The binder covers a patch of loops and the neighbouring helical surface on a ubiquitin-conjugating enzyme family protein from Anaeramoeba.

Target sequence: MSDSDSSYSTSNEDPETSSGSEIIDDDDDEDYDSDDDFGFDAIKPTNEKREDKIDPVEDELAKRATTVATKALVKEFRAMKALGPEQGIKTELVKDDLFHWHVRLSDFDPKEGLQKDLLKTKDKNILLSVQFPEGFPFDPPYIRVVRPRFQFLTGHVTIGGAICTQLLTKSGWTPAYSMESVIIQLRAGMDEGKARLDLNRHDEYGEMEAKQAFMRFVSKYGWKV

Starting binder, an 85-residue minibinder: MGEEYIEELIEEMEFALEFDEDELMKMFGNKKDLASYAGNILSSVKIGKKKGLAEEMENNKEFQEALKEFIEKMSKVLKRFEKLQ

Here is the predicted structure of the unmutated complex.
Amino acid sequence: MSDSDSSYSTSNEDPETSSGSEIIDDDDDEDYDSDDDFGFDAIKPTNEKREDKIDPVEDELAKRATTVATKALVKEFRAMKALGPEQGIKTELVKDDLFHWHVRLSDFDPKEGLQKDLLKTKDKNILLSVQFPEGFPFDPPYIRVVRPRFQFLTGHVTIGGAICTQLLTKSGWTPAYSMESVIIQLRAGMDEGKARLDLNRHDEYGEMEAKQAFMRFVSKYGWKV
Amino acid sequence: MGEEYIEELIEEMEFALEFDEDELMKMFGNKKDLASYAGNILSSVKIGKKKGLAEEMENNKEFQEALKEFIEKMSKVLKRFEKLQ
Repeated sequence: MSDSDSSYSTSNEDPETSSGSEIIDDDDDEDYDSDDDFGFDAIKPTNEKREDKIDPVEDELAKRATTVATKALVKEFRAMKALGPEQGIKTELVKDDLFHWHVRLSDFDPKEGLQKDLLKTKDKNILLSVQFPEGFPFDPPYIRVVRPRFQFLTGHVTIGGAICTQLLTKSGWTPAYSMESVIIQLRAGMDEGKARLDLNRHDEYGEMEAKQAFMRFVSKYGWKV
Repeated sequence: MGEEYIEELIEEMEFALEFDEDELMKMFGNKKDLASYAGNILSSVKIGKKKGLAEEMENNKEFQEALKEFIEKMSKVLKRFEKLQ
């Protein structure tokens, strides 16, 4: 499904100066917007804690990176909100955070077991958590299933709820992807993988269990994050 | 096929078995997340049995050994989380 060419432009930001994501060292705080879920190439931040004052150059580069991501996310979020209800995709911000979305997928093919399983659930939809890095759209979002739980080895959803596909890795991601196209591809992957739900489990996937499941597949296939 | 299901489940269990208890505690951070992860494995075994794999699982020595070790290690780590409460 490839026709969501709504005019998403991934690199229309003028002077993308430094993409200095490797400059920022933010390990000292809560692990809130941590980059412990998705790295990219082998650049490891050194553990350099310094000074009681923020380096003005580092601060300006971080502001520029955030501005690029914010503009891209506003455009993408508006496109997602404009989708008609018949598409079975509903997008909301989590706590008004532009960098964290909930996406609900509903109305799968009635011939598929996934849809039959969903009709037996309370909400009748799959809830995805989408977390965007500061380097978006040049870095992929982290997307995982929050609920319901999938049966093992179905739907391309890992045993911990992470969606492990090259599409969502640094090596397979392209800034040209619209979020609509990404979600449609994930939805299609669930059907292609013959997804079924574990109707005996009612709790949500935990964030740490999903992270570990994702890292297992990255390690197994040698992918870069 | 049933053979693939069992083989992949073994690999999932063996991945967790590669880590010692301290590493697992650090990876999962709390009792709830580790229990949920272990519960995924156990539920997948139960589902596999309901789908007709019960005899094949029972007769698969590698699977039974991995499952036994997995349950033992998860139980130990869960007890360690309880002691930190």

The target's loops present Arg149, Phe152, Leu153, Ile159 and Arg201, and its helical surface presents Glu209, Gln212, Arg216 and Lys220. Every structure and effect described here comes from computer prediction, not from measurement.

Are serine in place of the binder's Glu8, phenylalanine in place of Glu11 and isoleucine in place of Tyr37 expected to increase affinity? Glu8 lies against the target's Phe152 and Leu153, both glutamates pair with its Lys220, Glu11 also pairs with Arg216, and Tyr37 grazes Glu209.

No; a large decrease is expected, and the mutant has no reliable placement. Removing two acids from beside the target's basic residues is a plausible cause.

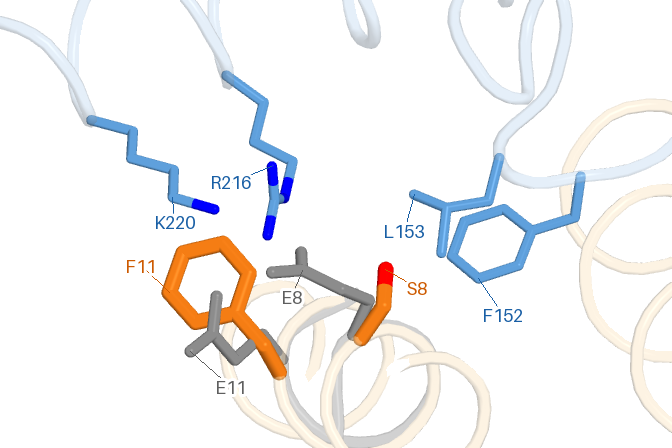
Phenylalanine at 11 and serine at 8 near the target's Phe152, Arg216 and Lys220, with old side chains gray, new ones orange and target residues blue. Throughout, dashed lines are the polar contacts of just the one model drawn; the discussion ignores those that don't recur across predictions.

Should phenylalanine in place of Glu4 and aspartate in place of Asn40 go into affinity maturation? Glu4 brushes the target's Leu153, while Asn40, in the binder's third helix, hydrogen-bonds to Arg149, Arg201, Glu209 and the Ile159 backbone.

Yes; they are predicted to boost binding, and this mutant becomes the current lead. In a shifted pose, Phe4 rests on Leu153, and Asp40 forms salt bridges with both arginines and a hydrogen bond to the Gly160 backbone. Either swap could contribute, and the arginines probably offset the like charge of nearby Glu209.

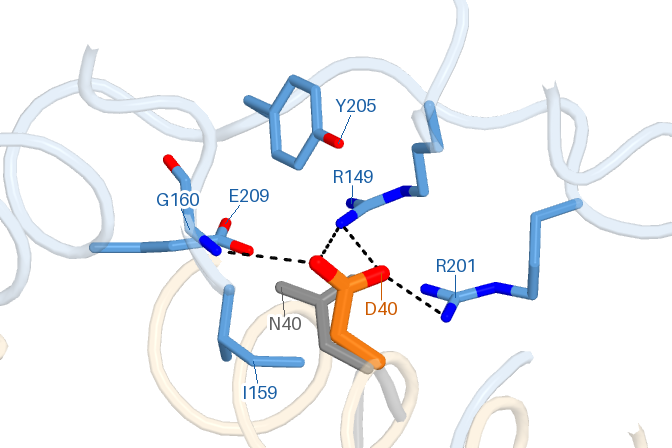
Aspartate in place of Asn40, among the target's Arg149, Ile159, Arg201 and Glu209.

Should I expect valine in place of Glu11 and alanine in place of Leu42 to leave binding intact, or change it? Glu11 engages the target's Lys220 and Arg216, whereas Leu42 has no lasting contact.

Change it, much for the worse, with no dependable pose predicted. Valine cannot pair with Lys220, though trimming Leu42 might also unsettle the binder's own fold.

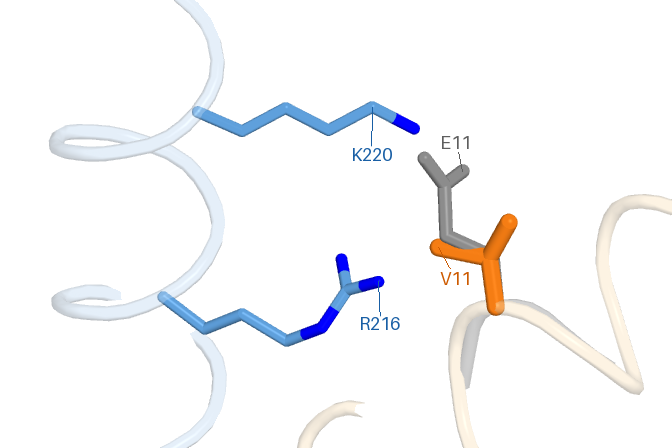
Valine in place of Glu11, near the target's Arg216 and Lys220.

Are arginine in place of Tyr37 and lysine in place of Ile41 expected to raise affinity? Both existing residues lean on the target's Ile159, and Tyr37 also makes a backbone hydrogen bond with Glu209.

No; a steep drop is expected, and the pose becomes uncertain. Two positive charges probably make poor neighbours for a hydrophobic isoleucine.

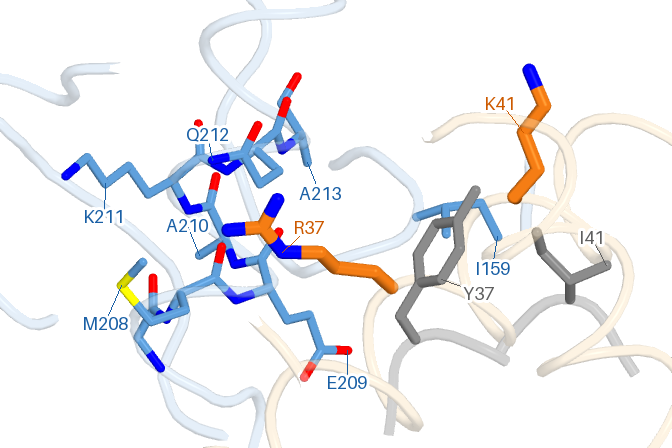
Arginine at 37 and lysine at 41, near the target's Ile159 and Glu209.

Should arginine in place of Lys26 and methionine in place of Ser36 be carried forward? Lys26 skims the target's Met208, and Ser36 hydrogen-bonds to Arg149 and Asp203.

No; they are predicted to undermine binding badly. Arg26 finds no stable partner, Met36 merely rests against Asp203, and the binder's Asp33 loses its bonds to the Glu207 and Glu209 backbone. Methionine may be too bulky and greasy for this polar spot.

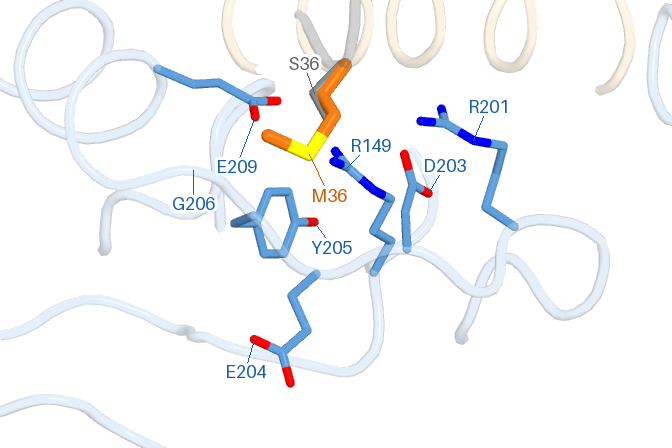
Methionine in place of Ser36, near the target's Arg149 and Asp203.

Would tyrosine in place of Phe28, aspartate in place of Ser36 and tyrosine in place of Lys50 preserve binding, or change it? Phe28 sits on the target's Glu209 and Gln212, Ser36 bonds to Arg149 and Asp203, and Lys50 is unengaged.

The prediction is a change for the worse. Tyr28 keeps the same partners and Tyr50 gains none. Asp36 pairs with Arg149 but sits close to Asp203 and Glu209, so repulsion may outweigh the new salt bridge.

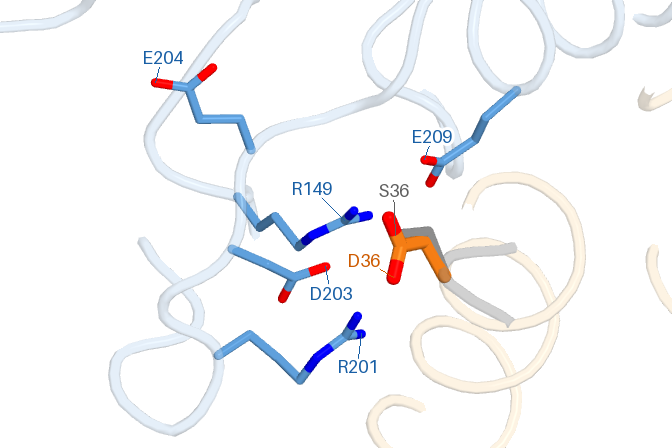
Aspartate in place of Ser36, near the target's Arg149, Asp203 and Glu209.

Is alanine in place of Ile41, which nestles against the target's Ile159, expected to increase affinity?

No; a large decrease is expected. Alanine scarcely reaches Ile159, the pose shifts, and the binder's Glu12 comes away from Phe152. This lone swap suggests that position 41 needs hydrophobic bulk.

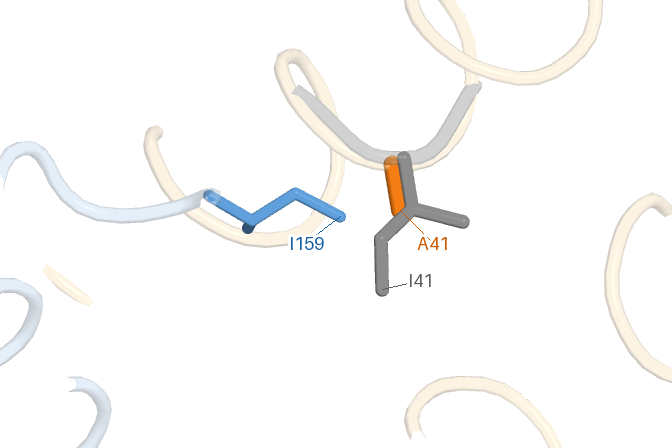
Alanine in place of Ile41, beside the target's Ile159.

Should aspartate in place of Asn30, leucine in place of Gly39 and arginine in place of Lys51 go into maturation? Asn30 grazes the target's Met208, the Gly39 backbone bonds to Arg201, and Lys51 bonds to Gln151.

Optional; predicted binding is about the same, and the current lead stays. Asp30 has no regular contact, but both hydrogen bonds survive, probably because one uses backbone and arginine can donate the other just as lysine does.

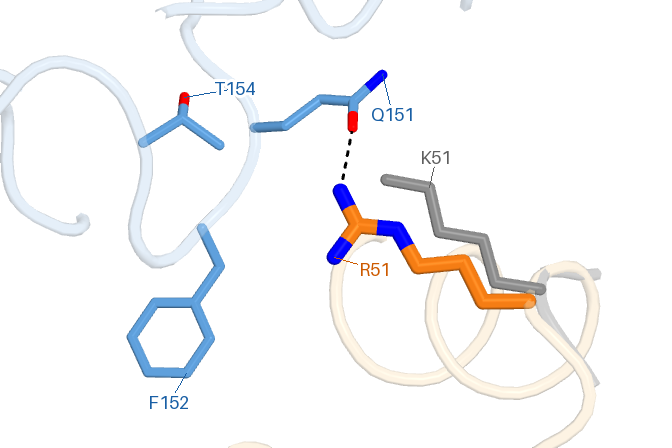
Arginine in place of Lys51, near the target's Gln151.

Should I expect tyrosine in place of Phe15, whose ring lies on the target's Arg216, to leave binding intact or change it?

Change it, for the better according to the prediction, making this mutant the current lead. The pose shifts and Tyr15 still lies on Arg216. Aromatic rings suit arginine's flat, charged end, but no new contact explains the gain.

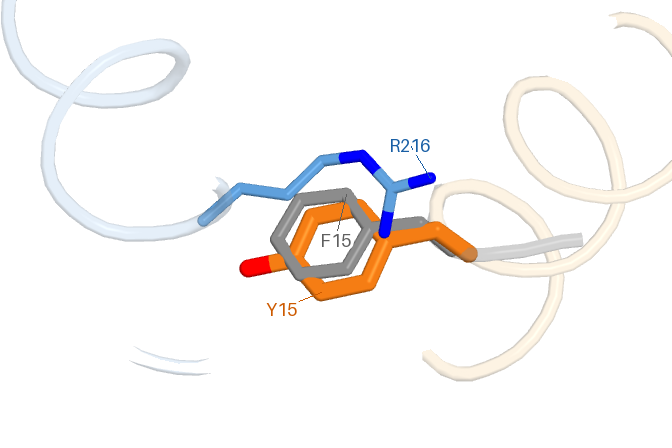
Tyrosine in place of Phe15, beside the target's Arg216.

Is lysine in place of Asp40, which bridges the target's Arg149 and Arg201, expected to strengthen binding?

No; much weaker binding is expected, with no trustworthy pose. The swap puts a positive charge where two arginines would likely repel it.

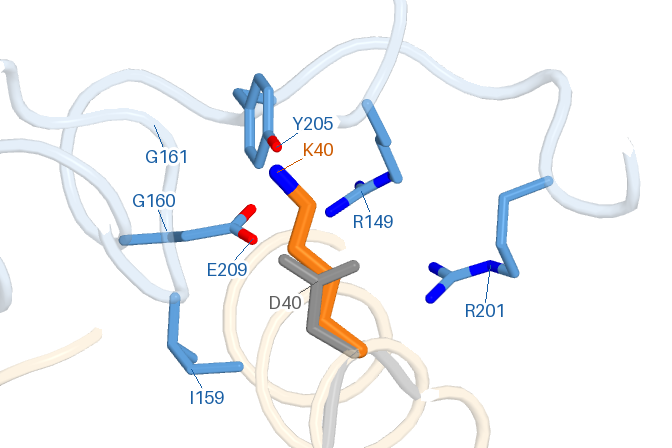
Lysine in place of Asp40, near the target's Arg149, Ile159 and Arg201.

Should lysine in place of Glu12, aspartate in place of Met27 and glutamine in place of Phe28 be adopted? Glu12 touches the target's Phe152 and Ile159 and pairs with Arg216, Met27 and Phe28 cover Gln212, and Phe28 also meets Glu209.

No; they seem to undermine predicted binding severely, leaving the placement unresolved. Charge reversal beside Arg216 and the loss of two hydrophobic side chains could each be responsible.

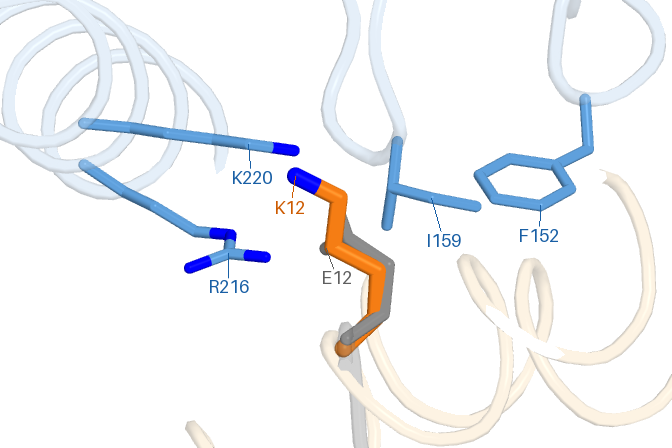
Lysine in place of Glu12, near the target's Phe152, Ile159 and Arg216.

Would aspartate in place of Glu12 and tyrosine in place of Ile47 leave binding as it is, or change it? Glu12 spans the target's Phe152, Ile159 and Arg216, while Ile47 rests on Gln151 and Asp198.

A change is predicted, much for the worse. Asp12 keeps the Arg216 salt bridge but misses both hydrophobic partners. Tyr47 loses Asp198, and the binder's Lys51 lets go of Gln151. Glutamate's length may matter as well as its charge, though the tyrosine could share the blame.

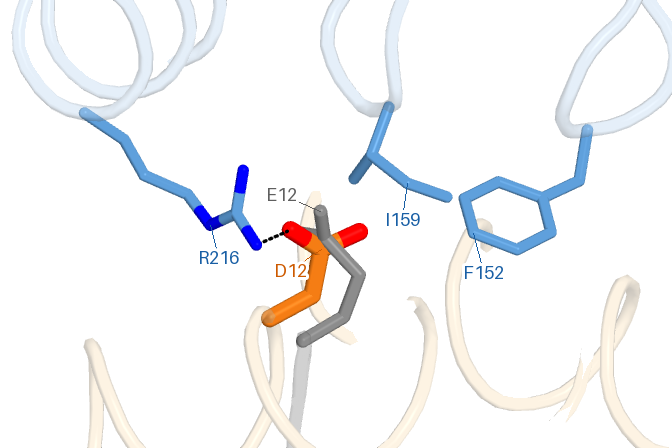
Aspartate in place of Glu12, near the target's Phe152, Ile159 and Arg216.

Are phenylalanine in place of Leu9 and glycine in place of Asp40 expected to increase affinity? Leu9 contacts the target's Phe152, and Asp40 holds Arg149 and Arg201.

No; a sharp decrease is expected. Phe9 still meets Phe152, although the binder's Glu12 no longer does, and Gly40 only brushes Ile159 and Arg201. The missing salt bridges are a likely cause, and glycine may also loosen the helix.

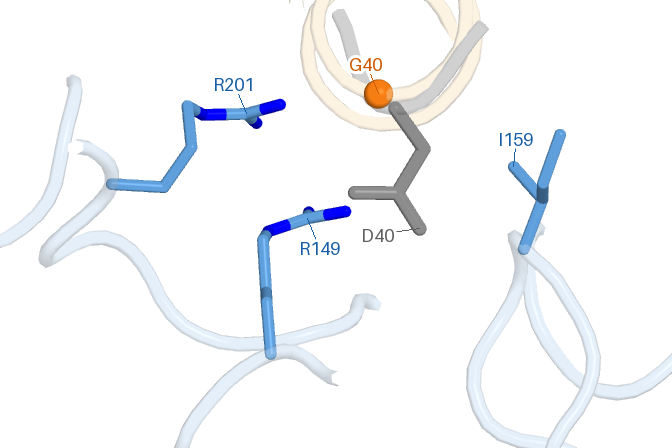
Glycine in place of Asp40, near the target's Arg149, Ile159 and Arg201.

Should methionine in place of Ala16, lysine in place of Glu18 and glutamate in place of Asp33 go into maturation? The first two positions have no lasting target contact, while Asp33 hydrogen-bonds to the backbone of the target's Glu207, Met208 and Glu209.

Yes; they are predicted to boost binding, and the mutant becomes the current lead. Met16 and Lys18 remain unengaged, Glu33 keeps all those bonds, and the binder's Tyr37 now also reaches Gly160 and Ala213. The longer acid may let the third helix seat better, but indirect help from the other swaps is possible.

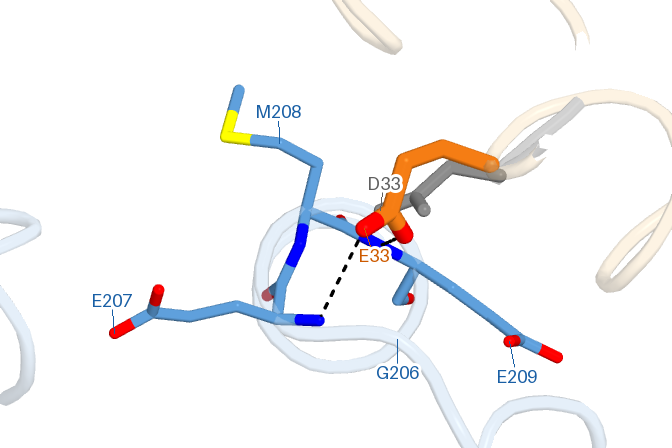
Glutamate in place of Asp33, beside the target's Gly206, Glu207, Met208 and Glu209.

Should I expect leucine in place of Asp40 to maintain binding, or change it? Besides pairing with the target's two arginines, Asp40 touches Ile159 and bonds to the Gly160 backbone.

Expect a change, with predicted binding far worse. Leu40 keeps only Ile159, and the binder's Tyr37 slips off Gly160. Similar shape apparently cannot substitute for the polar bonds that aspartate, and asparagine before it, make here.

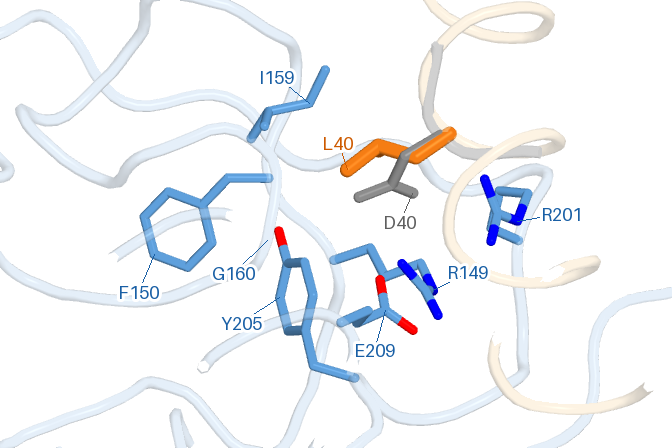
Leucine in place of Asp40, near the target's Arg149, Ile159, Gly160 and Arg201.

Are methionine in place of Phe4, tyrosine in place of Glu8 and asparagine in place of Glu12 expected to improve affinity? Phe4 covers the target's Leu153, and the glutamates lie on Phe152 while pairing with Lys220 and Arg216 respectively.

No; a large decrease is expected, and no convincing pose emerges. The first helix again loses two acids, which probably matters, although no single swap is isolated.

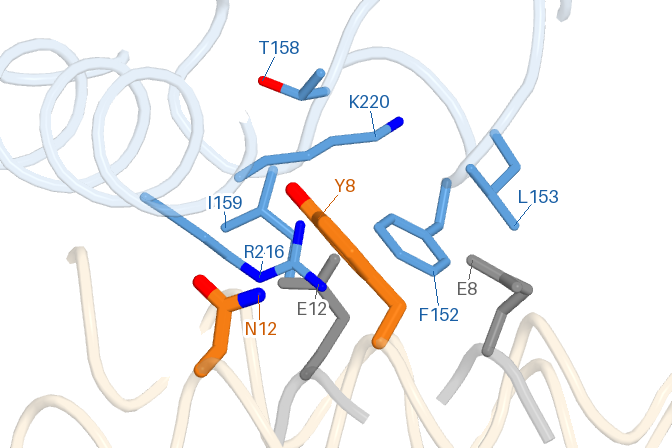
Tyrosine at 8 and asparagine at 12, near the target's Phe152, Leu153, Arg216 and Lys220.

Should glutamate in place of Lys26 and methionine in place of Lys51 be taken forward? Lys26 now has no regular partner, and Lys51 hydrogen-bonds to the target's Gln151.

Optional; predicted binding seems unaffected, so the current lead stays. Glu26 grazes Met208 and Met51 gives up the Gln151 bond, which suggests that this bond contributes little.

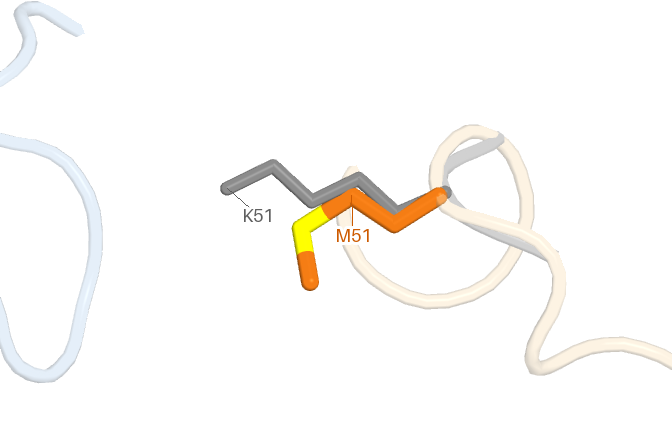
Methionine in place of Lys51, with no target residue close enough to be drawn.

The best design overall carries Phe4, Tyr15, Met16, Lys18, Glu33 and Asp40. It has a confidently modelled interface and is predicted to bind far better than the starting binder.

Final binder: MGEFYIEELIEEMEYMLKFDEDELMKMFGNKKELASYAGDILSSVKIGKKKGLAEEMENNKEFQEALKEFIEKMSKVLKRFEKLQ

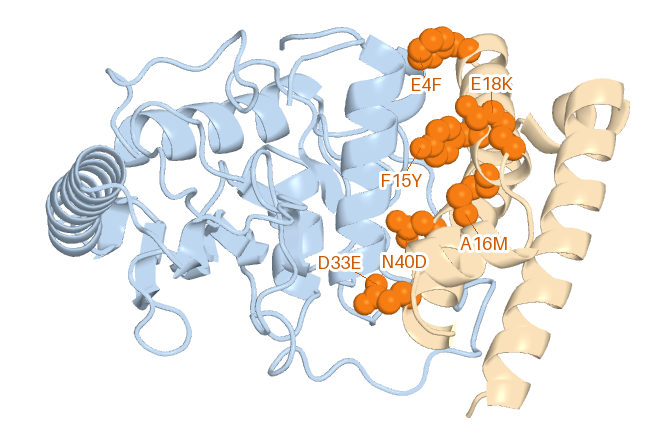
The final complex, with the target pale blue, the binder pale orange and side chains that differ from the start as orange spheres.

The predictions favor a binder with aspartate at 40, between the target's Arg149 and Arg201, and a substantial hydrophobic side chain at 41, against Ile159. Tyrosine at 15 is preferred to phenylalanine on Arg216. With less certainty, because these positions change only alongside others, they favor glutamates at 8, 11 and 12 facing Lys220 and Arg216, phenylalanine at 4 on Leu153, glutamate at 33 against the backbone of Glu207 to Glu209, a small neutral polar residue at 36, and tyrosine at 37. Positions 30, 39 and 51 appear tolerant of the swaps tried. The predictions argue against a positive or nonpolar residue at 40, shrinking or charging position 41, adding bulk or negative charge at 36, and stripping the first helix of its target-facing acids.